The starting design is a 118-residue nanobody directed against the phage head-tail adaptor of Paucilactobacillus oligofermentans. It sits on a largely acidic surface made up of several strands and a short helix. All structures and outcomes here are computational predictions, and none comes from an assay.

Target sequence: MVAKIYKPHELNKVAQLGTTDFKRNEFTGVNLSTFVPQFTKIHYTSIKRTIEQKVGILGTELEHTIMIVVRHNPEFEEMEKVKVANGTEYDIVDVSADDSDNYITYDIITMRKSEKVEGA

Starting binder sequence: EVQLVESGGGLVQPGGSLRLSCAASGYTSLIRSMGWYRQAPGKGREFVAAINRRGRTKYADSVKGRFTISRDNSKNTVYLQMNSLRAEDTAVYYCAAKLRYSPDRLYWGQGTQVTVSS

Computed backbone of the complex, before any changes:
Amino acid sequence: MVAKIYKPHELNKVAQLGTTDFKRNEFTGVNLSTFVPQFTKIHYTSIKRTIEQKVGILGTELEHTIMIVVRHNPEFEEMEKVKVANGTEYDIVDVSADDSDNYITYDIITMRKSEKVEGA
Amino acid sequence: EVQLVESGGGLVQPGGSLRLSCAASGYTSLIRSMGWYRQAPGKGREFVAAINRRGRTKYADSVKGRFTISRDNSKNTVYLQMNSLRAEDTAVYYCAAKLRYSPDRLYWGQGTQVTVSS
Repeated sequence: MVAKIYKPHELNKVAQLGTTDFKRNEFTGVNLSTFVPQFTKIHYTSIKRTIEQKVGILGTELEHTIMIVVRHNPEFEEMEKVKVANGTEYDIVDVSADDSDNYITYDIITMRKSEKVEGA
Repeated sequence: EVQLVESGGGLVQPGGSLRLSCAASGYTSLIRSMGWYRQAPGKGREFVAAINRRGRTKYADSVKGRFTISRDNSKNTVYLQMNSLRAEDTAVYYCAAKLRYSPDRLYWGQGTQVTVSS
């Protein structure tokens, strides 16, 4: 079975990957989360789940997640968030490396749109 | 639910040392990183140090070179070695955890008091 190979132009969207820091809000005294970019030009494309796959994740922590494909980077396992071009932030749920025999390898990032809570 | 229990606080003279511990239980496989915040009277909590699952560390500038965070993965425990303590280090020290599904939220322990006074 041949693993899918993504051509360079198929990864045509750009995102930032990074982490969060917490900074004290001097007016409220509450620590607020802040996105800290670690990688600023990561090319990606989206993967759609089949209906069977969507049914298989109902009621699990993956139910409201989406998946993207990026070129493999072992540091991506340390990343916490993805921020896309329109400013939407996603929480990284999982990073799954493609360990196939392909010359170029990819990571699958499973992520969920962030629910930002002020004052958290 | 993850639970964090701090220990090791106390009274120490300026220039002294203390070692804080934080033991995690419940859902520990979901922990992405653990660390320490502190809160002095009348102030908000401020970041002190953090360590992730691979051992990468981060420190606030005010403690760099004086404090060392470390972890024992077999016991789901992190330690904060605090050396060259100063009066301004007096605070309640809170253990905090980030979980892989909630990077915008910190989960907190109950805190342990550190007092630096002659």

Residues are numbered sequentially along each chain, without an antibody numbering scheme. The binder's CDR1 touches target Met79 and Glu80, while CDR2 meets target Asp21 and the helical Glu77 and Glu78. CDR3 stretches across the strands, from target Thr20 and Phe22 to Val93 and Asp94. Every replacement is made in the binder, on the best design so far.

The first candidate has serine in place of Asn52 and tyrosine in place of Asp104. Asn52 hydrogen-bonds to target Glu78, while Asp104 hydrogen-bonds to target Ser33 and forms a salt bridge with target Lys81. Predicted affinity falls sharply, and no reliable pose emerges. Lost polar contacts may be responsible, though this pair cannot show which replacement matters more.

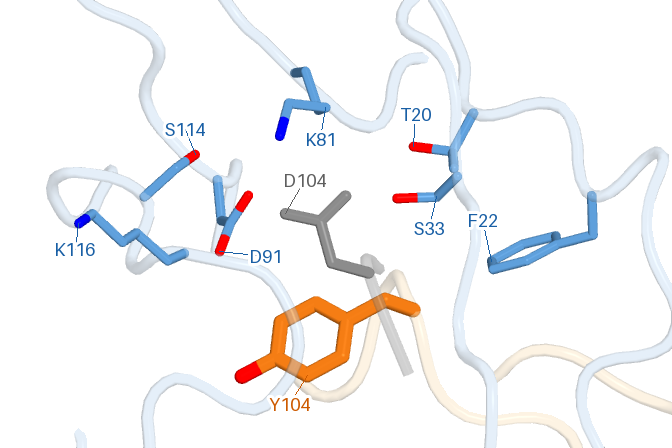
Tyrosine (new, orange) in place of Asp104 (old, gray), with target residues including Ser33, Lys81 and Asp91 in blue. Each close-up shows one of several predicted models, with close polar atoms joined by dashes; a bond that most other predictions lack is treated as absent in the text.

The next candidate carries tyrosine in place of Arg100 and valine in place of Leu106, both in CDR3. The arginine pairs with target Asp94 and hydrogen-bonds to the backbone of target Val93, and the leucine rests against target Phe22. This design is predicted to bind far more weakly and has no dependable placement. It plausibly gives up a charge pair and a hydrophobic contact at once.

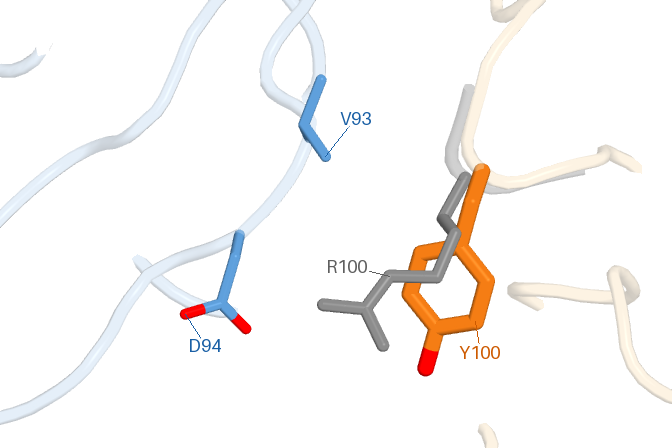
Tyrosine in place of Arg100, with target Val93 and Asp94.

Another pairing puts glutamine in place of Asn52, the partner of target Glu78, and glutamate in place of Arg100, the partner of target Asp94. Predicted affinity decreases greatly, leaving no trustworthy pose. A negative charge facing Asp94 would be expected to repel it, although the glutamine may also contribute.

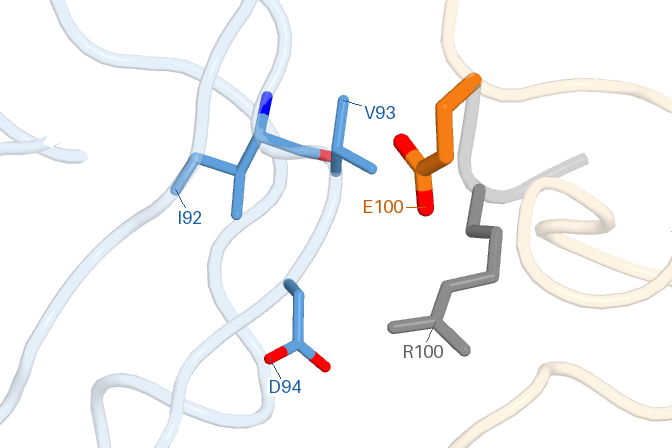
Glutamate in place of Arg100, with target Ile92, Val93 and Asp94.

Histidine in place of Pro103 comes next, with glutamine in place of Asp104. The proline lies against target Lys81 and Asp91, its backbone hydrogen-bonded to target Thr20, and the aspartate engages target Ser33 and Lys81. The pair is predicted to destabilize the complex severely, and the binder's position becomes uncertain. Neutral glutamine cannot keep the salt bridge, and losing proline may loosen the loop.

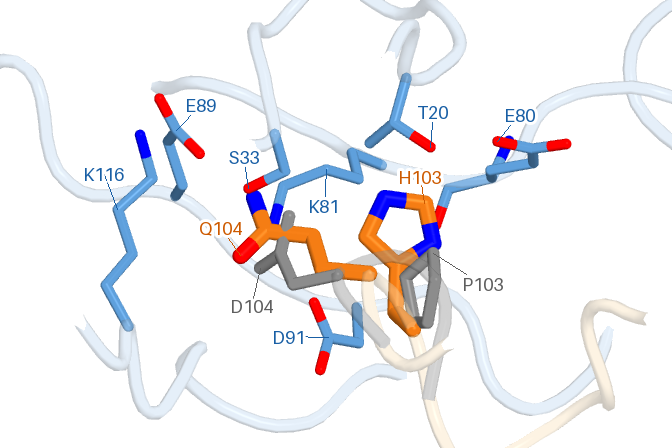
Histidine in place of Pro103 and glutamine in place of Asp104, laid onto the earlier design's pose near target Thr20, Ser33, Lys81 and Asp91.

In CDR1, a candidate takes methionine in place of Arg32 and threonine in place of the binder's Ser33. The arginine hydrogen-bonds to the backbone of target Met79 and leans on target Glu80, while the serine has no steady partner. Predicted affinity rises greatly, making this the best design so far.

Met32 now packs against target Glu78, and Thr33 just grazes target Glu80. Binder Arg53 also settles against Glu78, and Arg100 gains a hydrogen bond to the backbone of target Glu77. The pair may let these neighbors fit the helix better, but neither replacement can take the credit alone.

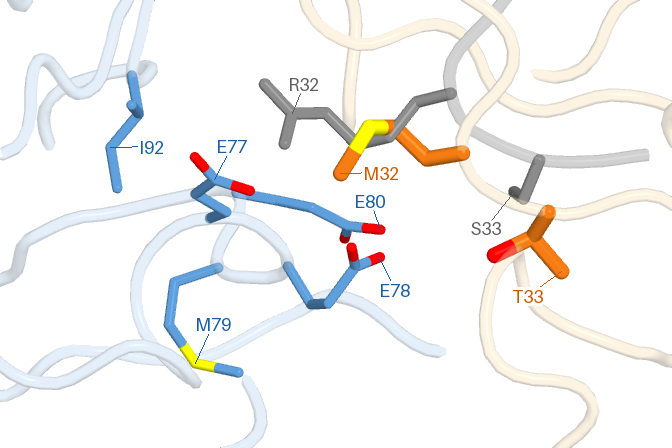
Methionine in place of Arg32 and threonine in place of binder Ser33, with target Glu77, Glu78, Met79 and Glu80.

On this new background, tyrosine in place of Asp104 is tried alone. The aspartate still binds target Ser33 and Lys81, while lying near the like charges of target Glu89 and Asp91. The replacement is predicted to weaken binding drastically, and no reliable pose is found. A small carboxylate's polar contacts apparently outweigh the nearby repulsion.

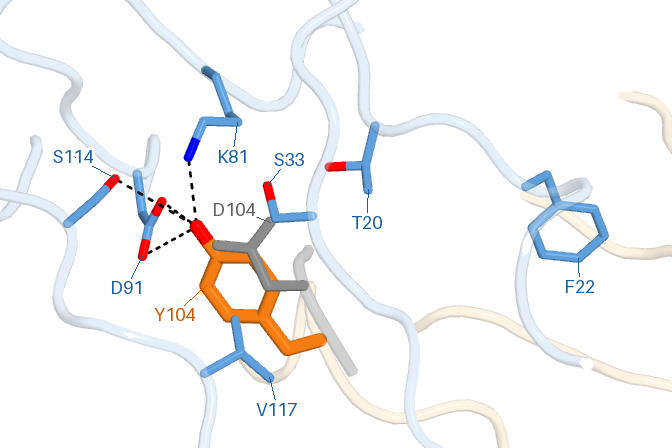
Tyrosine in place of Asp104, with target Ser33, Lys81 and Asp91.

Valine in place of Leu106, which packs against target Phe22, is also tried alone. Predicted affinity falls steeply, with no convincing placement of the binder. Valine is hydrophobic too, but it is shorter and branches nearer the backbone, so it may not reach the ring.

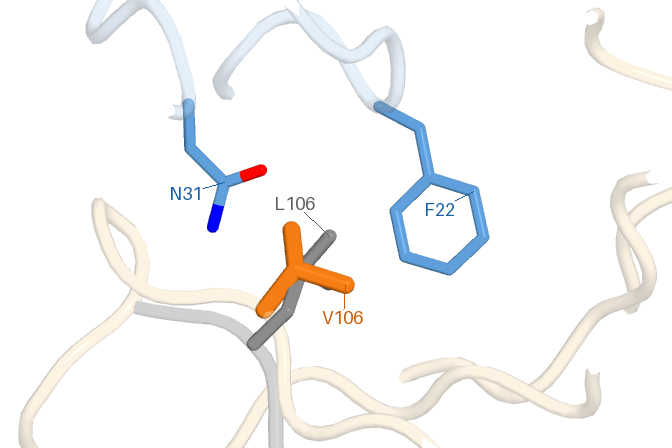
Valine in place of Leu106, with target Phe22 and Asn31.

The following candidate has glutamate in place of Pro103, which touches target Thr20, Lys81 and Asp91. Predicted affinity is about the same, and the replacement is not kept. The binder adopts a different pose in which Glu103 has no steady partner, so the result says little about whether glutamate suits the original site.

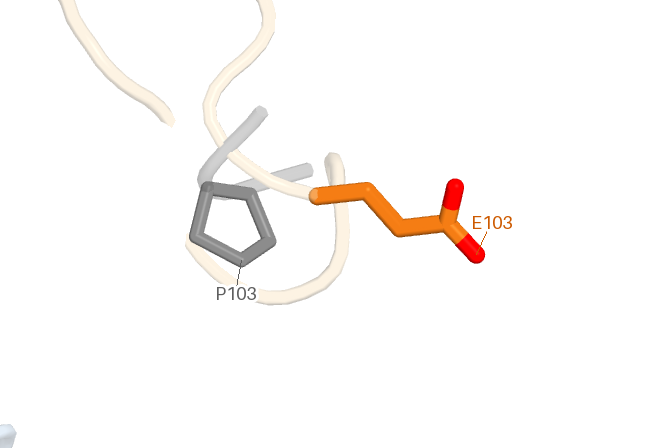
Glutamate in place of Pro103, with the old binder laid onto the new pose and no target residue close enough to be drawn.

Phenylalanine in place of Leu106 sets a larger side chain where leucine meets target Phe22. This candidate is predicted to bind much more weakly. The new ring touches target Thr20, Asp21, Phe22 and Ser33, and binder Tyr37, Arg45 and Asn52 gain contacts, but Met32 and Arg53 lose contacts with the helix. The extra bulk seems to satisfy one side of the interface at the other's expense.

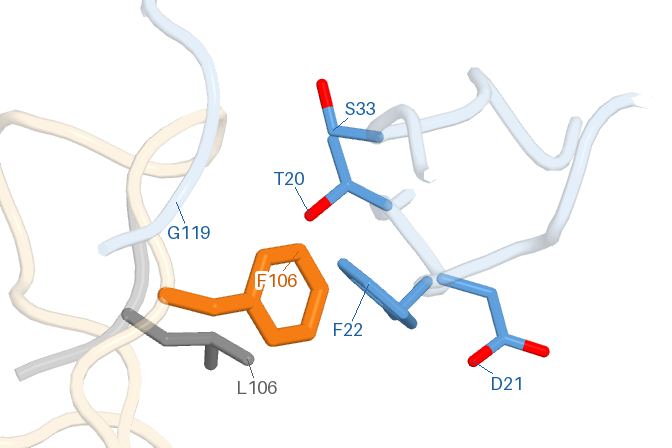
Phenylalanine in place of Leu106, with target Thr20, Asp21, Phe22 and Ser33.

Next comes leucine in place of Arg105, a residue that only brushes target Phe22. Predicted affinity decreases. The pose shifts, Leu105 barely reaches target Arg24, and binder Tyr101 stops packing against target Glu61. The slight contacts at position 105 do not explain the loss, which may arise indirectly through the loop.

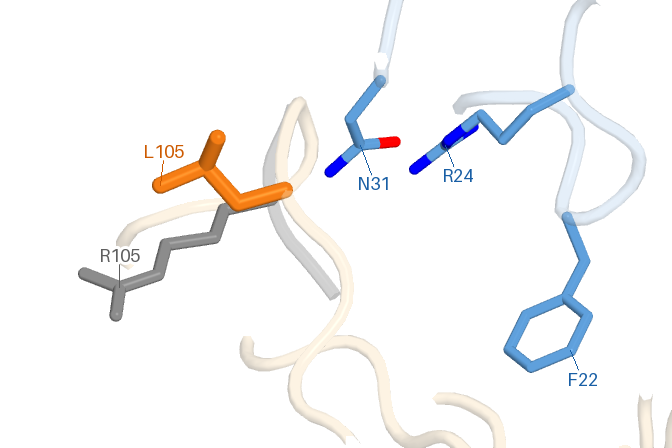
Leucine in place of Arg105, with target Phe22, Arg24 and Asn31.

A further candidate combines asparagine in place of Met32, which lies against target Glu78, with threonine in place of Asn52, which now has no steady contact. Together they are predicted to destabilize the complex. Asn32 hydrogen-bonds to target Glu80 and Thr52 to Glu78, but binder Arg53 loses its hold on Glu77 and Glu78, and binder Arg45 nears the like charge of target Arg24. The new hydrogen bonds apparently do not repay those costs.

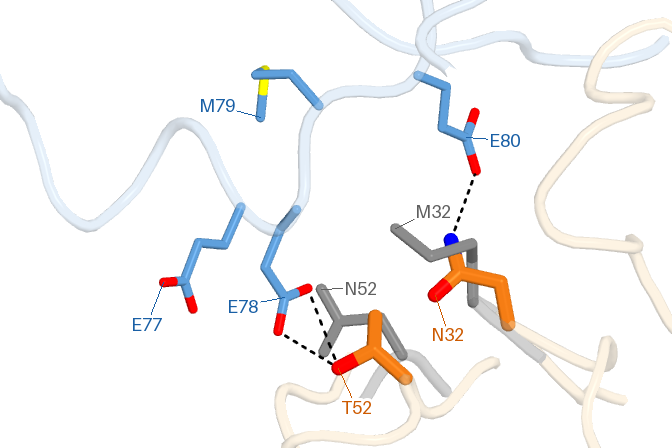
Asparagine in place of Met32 and threonine in place of Asn52, with target Glu77, Glu78, Met79 and Glu80.

Back in CDR3, glycine in place of Lys98 is paired with methionine in place of Tyr101. The lysine hydrogen-bonds to target Thr20, packs against Phe22 and forms a salt bridge with Glu80. The tyrosine touches target Glu61 and Val93, and its backbone bonds to target Arg112. Predicted affinity falls.

Met101 retains the packing, but Gly98 scarcely touches Phe22. As the pose shifts, binder Thr33 and Tyr37 move against that ring, while Lys58 loses target Asp21 and Asp104 loses target Ser33. Removal of the well-connected lysine is the likelier cause, though it is not isolated.

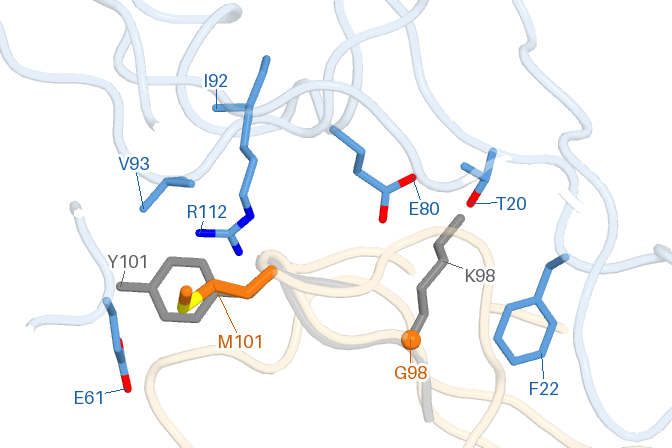
Glycine in place of Lys98 and methionine in place of Tyr101, with target Thr20, Phe22, Glu61, Glu80 and Val93.

In CDR2, phenylalanine in place of Arg53 removes a salt bridge to target Glu78 and a hydrogen bond to the backbone of target Glu77. Predicted affinity is essentially unchanged, and arginine stays. The ring packs against both glutamates, while binder Asn52, Arg54 and Arg56 form new polar contacts with them, which probably compensates.

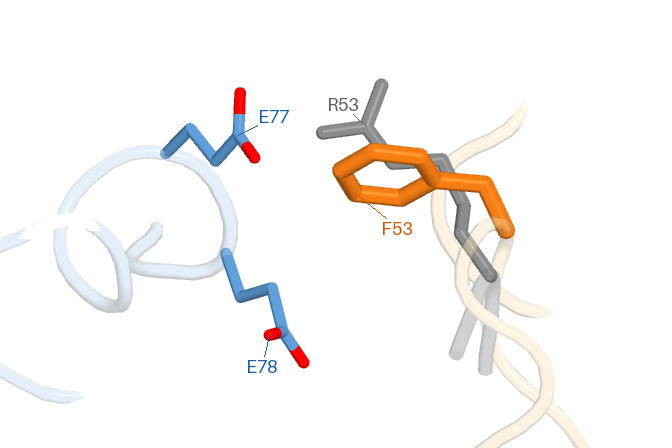
Phenylalanine in place of Arg53, with target Glu77 and Glu78.

Tyrosine in place of Lys58 alters the partner of target Asp21. This is predicted to weaken binding. The tyrosine makes no steady contact, so the lost salt bridge apparently has no substitute.

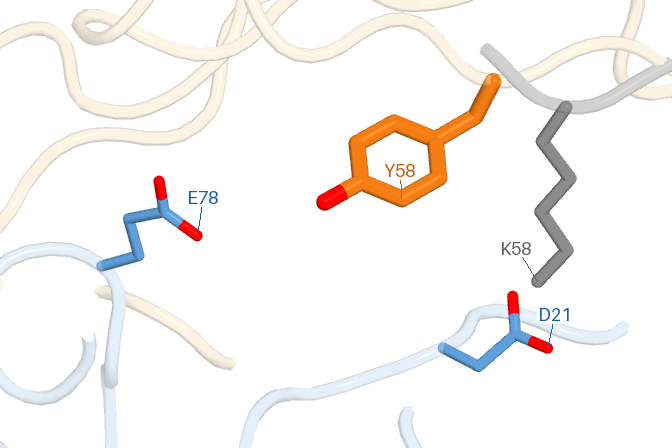
Tyrosine in place of Lys58, with target Asp21 and Glu78.

Leucine in place of Arg100 is then combined with valine in place of Leu106. The arginine now hydrogen-bonds to the backbone of target Glu77, and Leu106 packs against target Phe22. Predicted affinity decreases greatly, and no dependable pose remains. Valine alone does the same, so the effect at position 100 cannot be judged.

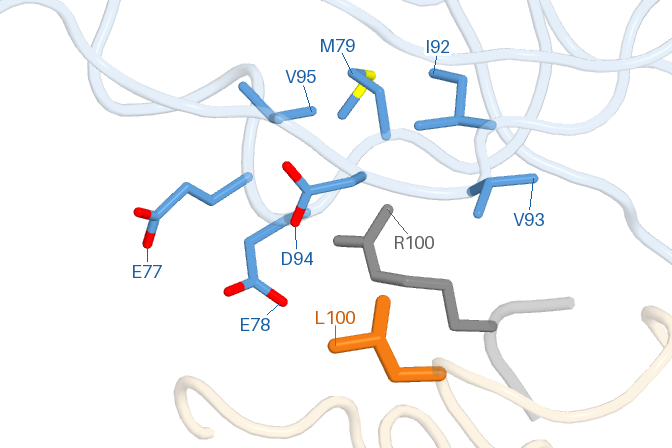
Leucine in place of Arg100, laid onto the earlier design's pose near target Glu77, Ile92, Val93 and Asp94.

Another candidate has serine in place of Tyr101 and asparagine in place of Arg105. The tyrosine contacts target Glu61, Val93 and Arg112, while the arginine grazes target Phe22. The pair is predicted to strengthen binding and becomes the best design so far. Ser101 still touches Val93 and forms a backbone-to-backbone hydrogen bond with target Ile92, whereas Asn105 barely meets Phe22. A smaller residue at 101 may let the loop approach the strand, though the asparagine could contribute.

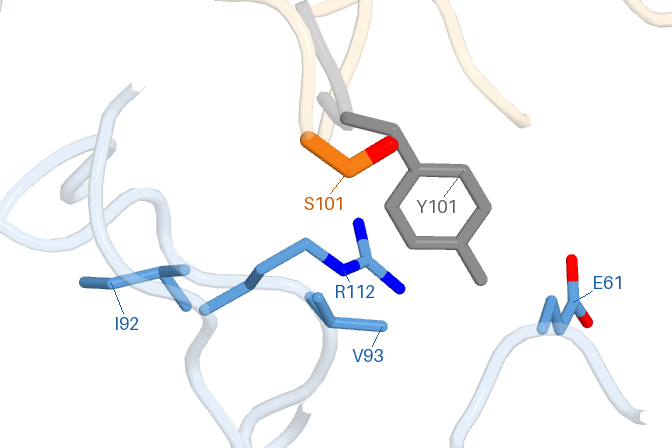
Serine in place of Tyr101, with target Glu61, Ile92, Val93 and Arg112.

On that design, threonine in place of Lys98 accompanies valine in place of Leu106. Both old residues pack against target Phe22, and the lysine also binds target Thr20 and Glu80. The candidate is predicted to bind far more weakly, with no reliable pose. Threonine cannot form the salt bridge, but the valine could account for the loss by itself.

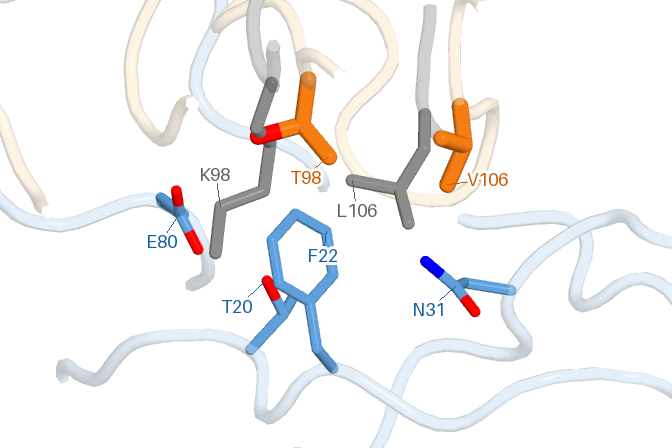
Threonine in place of Lys98 and valine in place of Leu106, with target Thr20, Phe22, Asn31 and Glu80.

Glycine in place of Ser101 removes the side chain from a residue that touches target Val93 and bonds through its backbone to target Ile92. Predicted affinity increases, and this becomes the best design so far. The Ile92 bond survives, and binder Arg100 gains a hydrogen bond to the backbone of target Met79. The backbone seems to be what counts here, and glycine's flexibility may help the neighboring arginine settle.

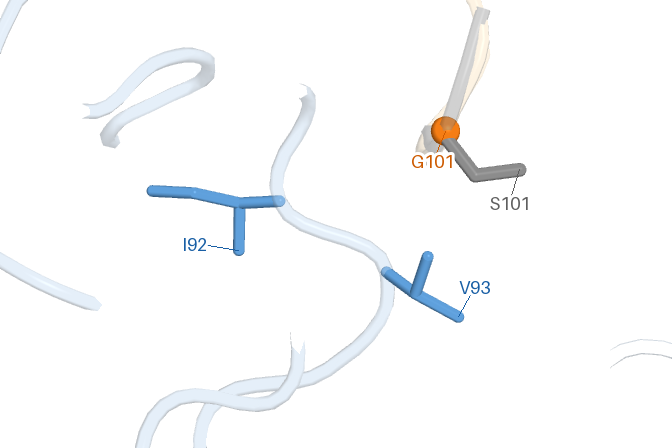
Glycine in place of Ser101, with target Ile92 and Val93.

Serine in place of Arg54 shortens a residue that packs against target Glu78 and hydrogen-bonds to the backbone of target Pro74. Predicted affinity holds about level, so the replacement is not carried forward. Ser54 hydrogen-bonds to Glu78, perhaps offsetting the lost arginine contacts and the packing that binder Arg53 gives up.

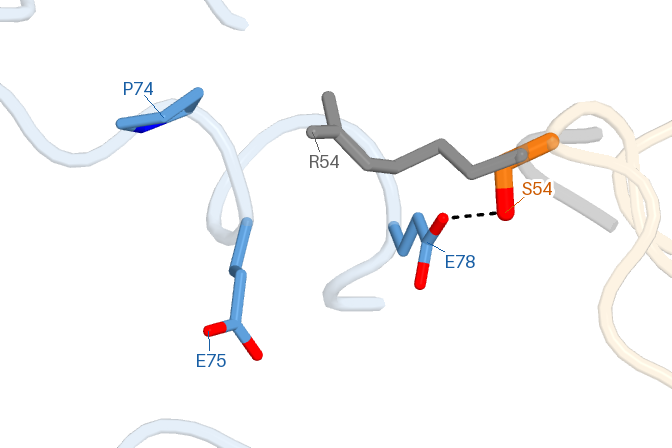
Serine in place of Arg54, with target Pro74, Glu75 and Glu78.

The best design overall has methionine in place of Arg32, threonine in place of Ser33, glycine in place of Tyr101 and asparagine in place of Arg105. It is predicted to bind far more tightly than the starting design, and its interface is modelled with confidence.

Final binder sequence: EVQLVESGGGLVQPGGSLRLSCAASGYTSLIMTMGWYRQAPGKGREFVAAINRRGRTKYADSVKGRFTISRDNSKNTVYLQMNSLRAEDTAVYYCAAKLRGSPDNLYWGQGTQVTVSS

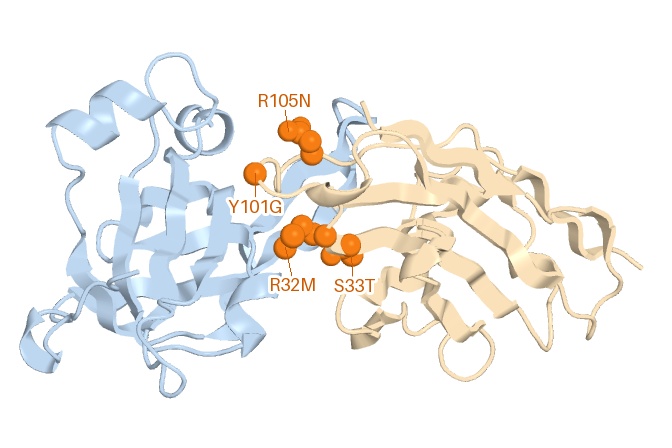
The whole final complex, with the target pale blue, the binder pale orange and side chains that differ from the start as orange spheres.

Against this target, the predictions favor a closely fitted CDR3. Leucine at 106 suits target Phe22 better than either smaller valine or larger phenylalanine, and aspartate at 104 suits target Ser33 and Lys81 far better than tyrosine. Glycine is favored at 101, where the backbone pairs with target Ile92. Lys98, which links target Thr20, Phe22 and Glu80, and Arg100, which bonds to the target backbone at Glu77 and Met79, look worth keeping, though neither is replaced alone.

Elsewhere, the predictions favor lysine at 58 for target Asp21, and Met32 together with Thr33 beside the acidic helix. The CDR2 arginines facing that helix are more forgiving, since Arg53 or Arg54 can each be replaced with little predicted change. The things to avoid are a change of size at 106, tyrosine at 58 or 104, leucine at 105, and new contacts that come at the cost of the binder's hold on target Glu77 and Glu78.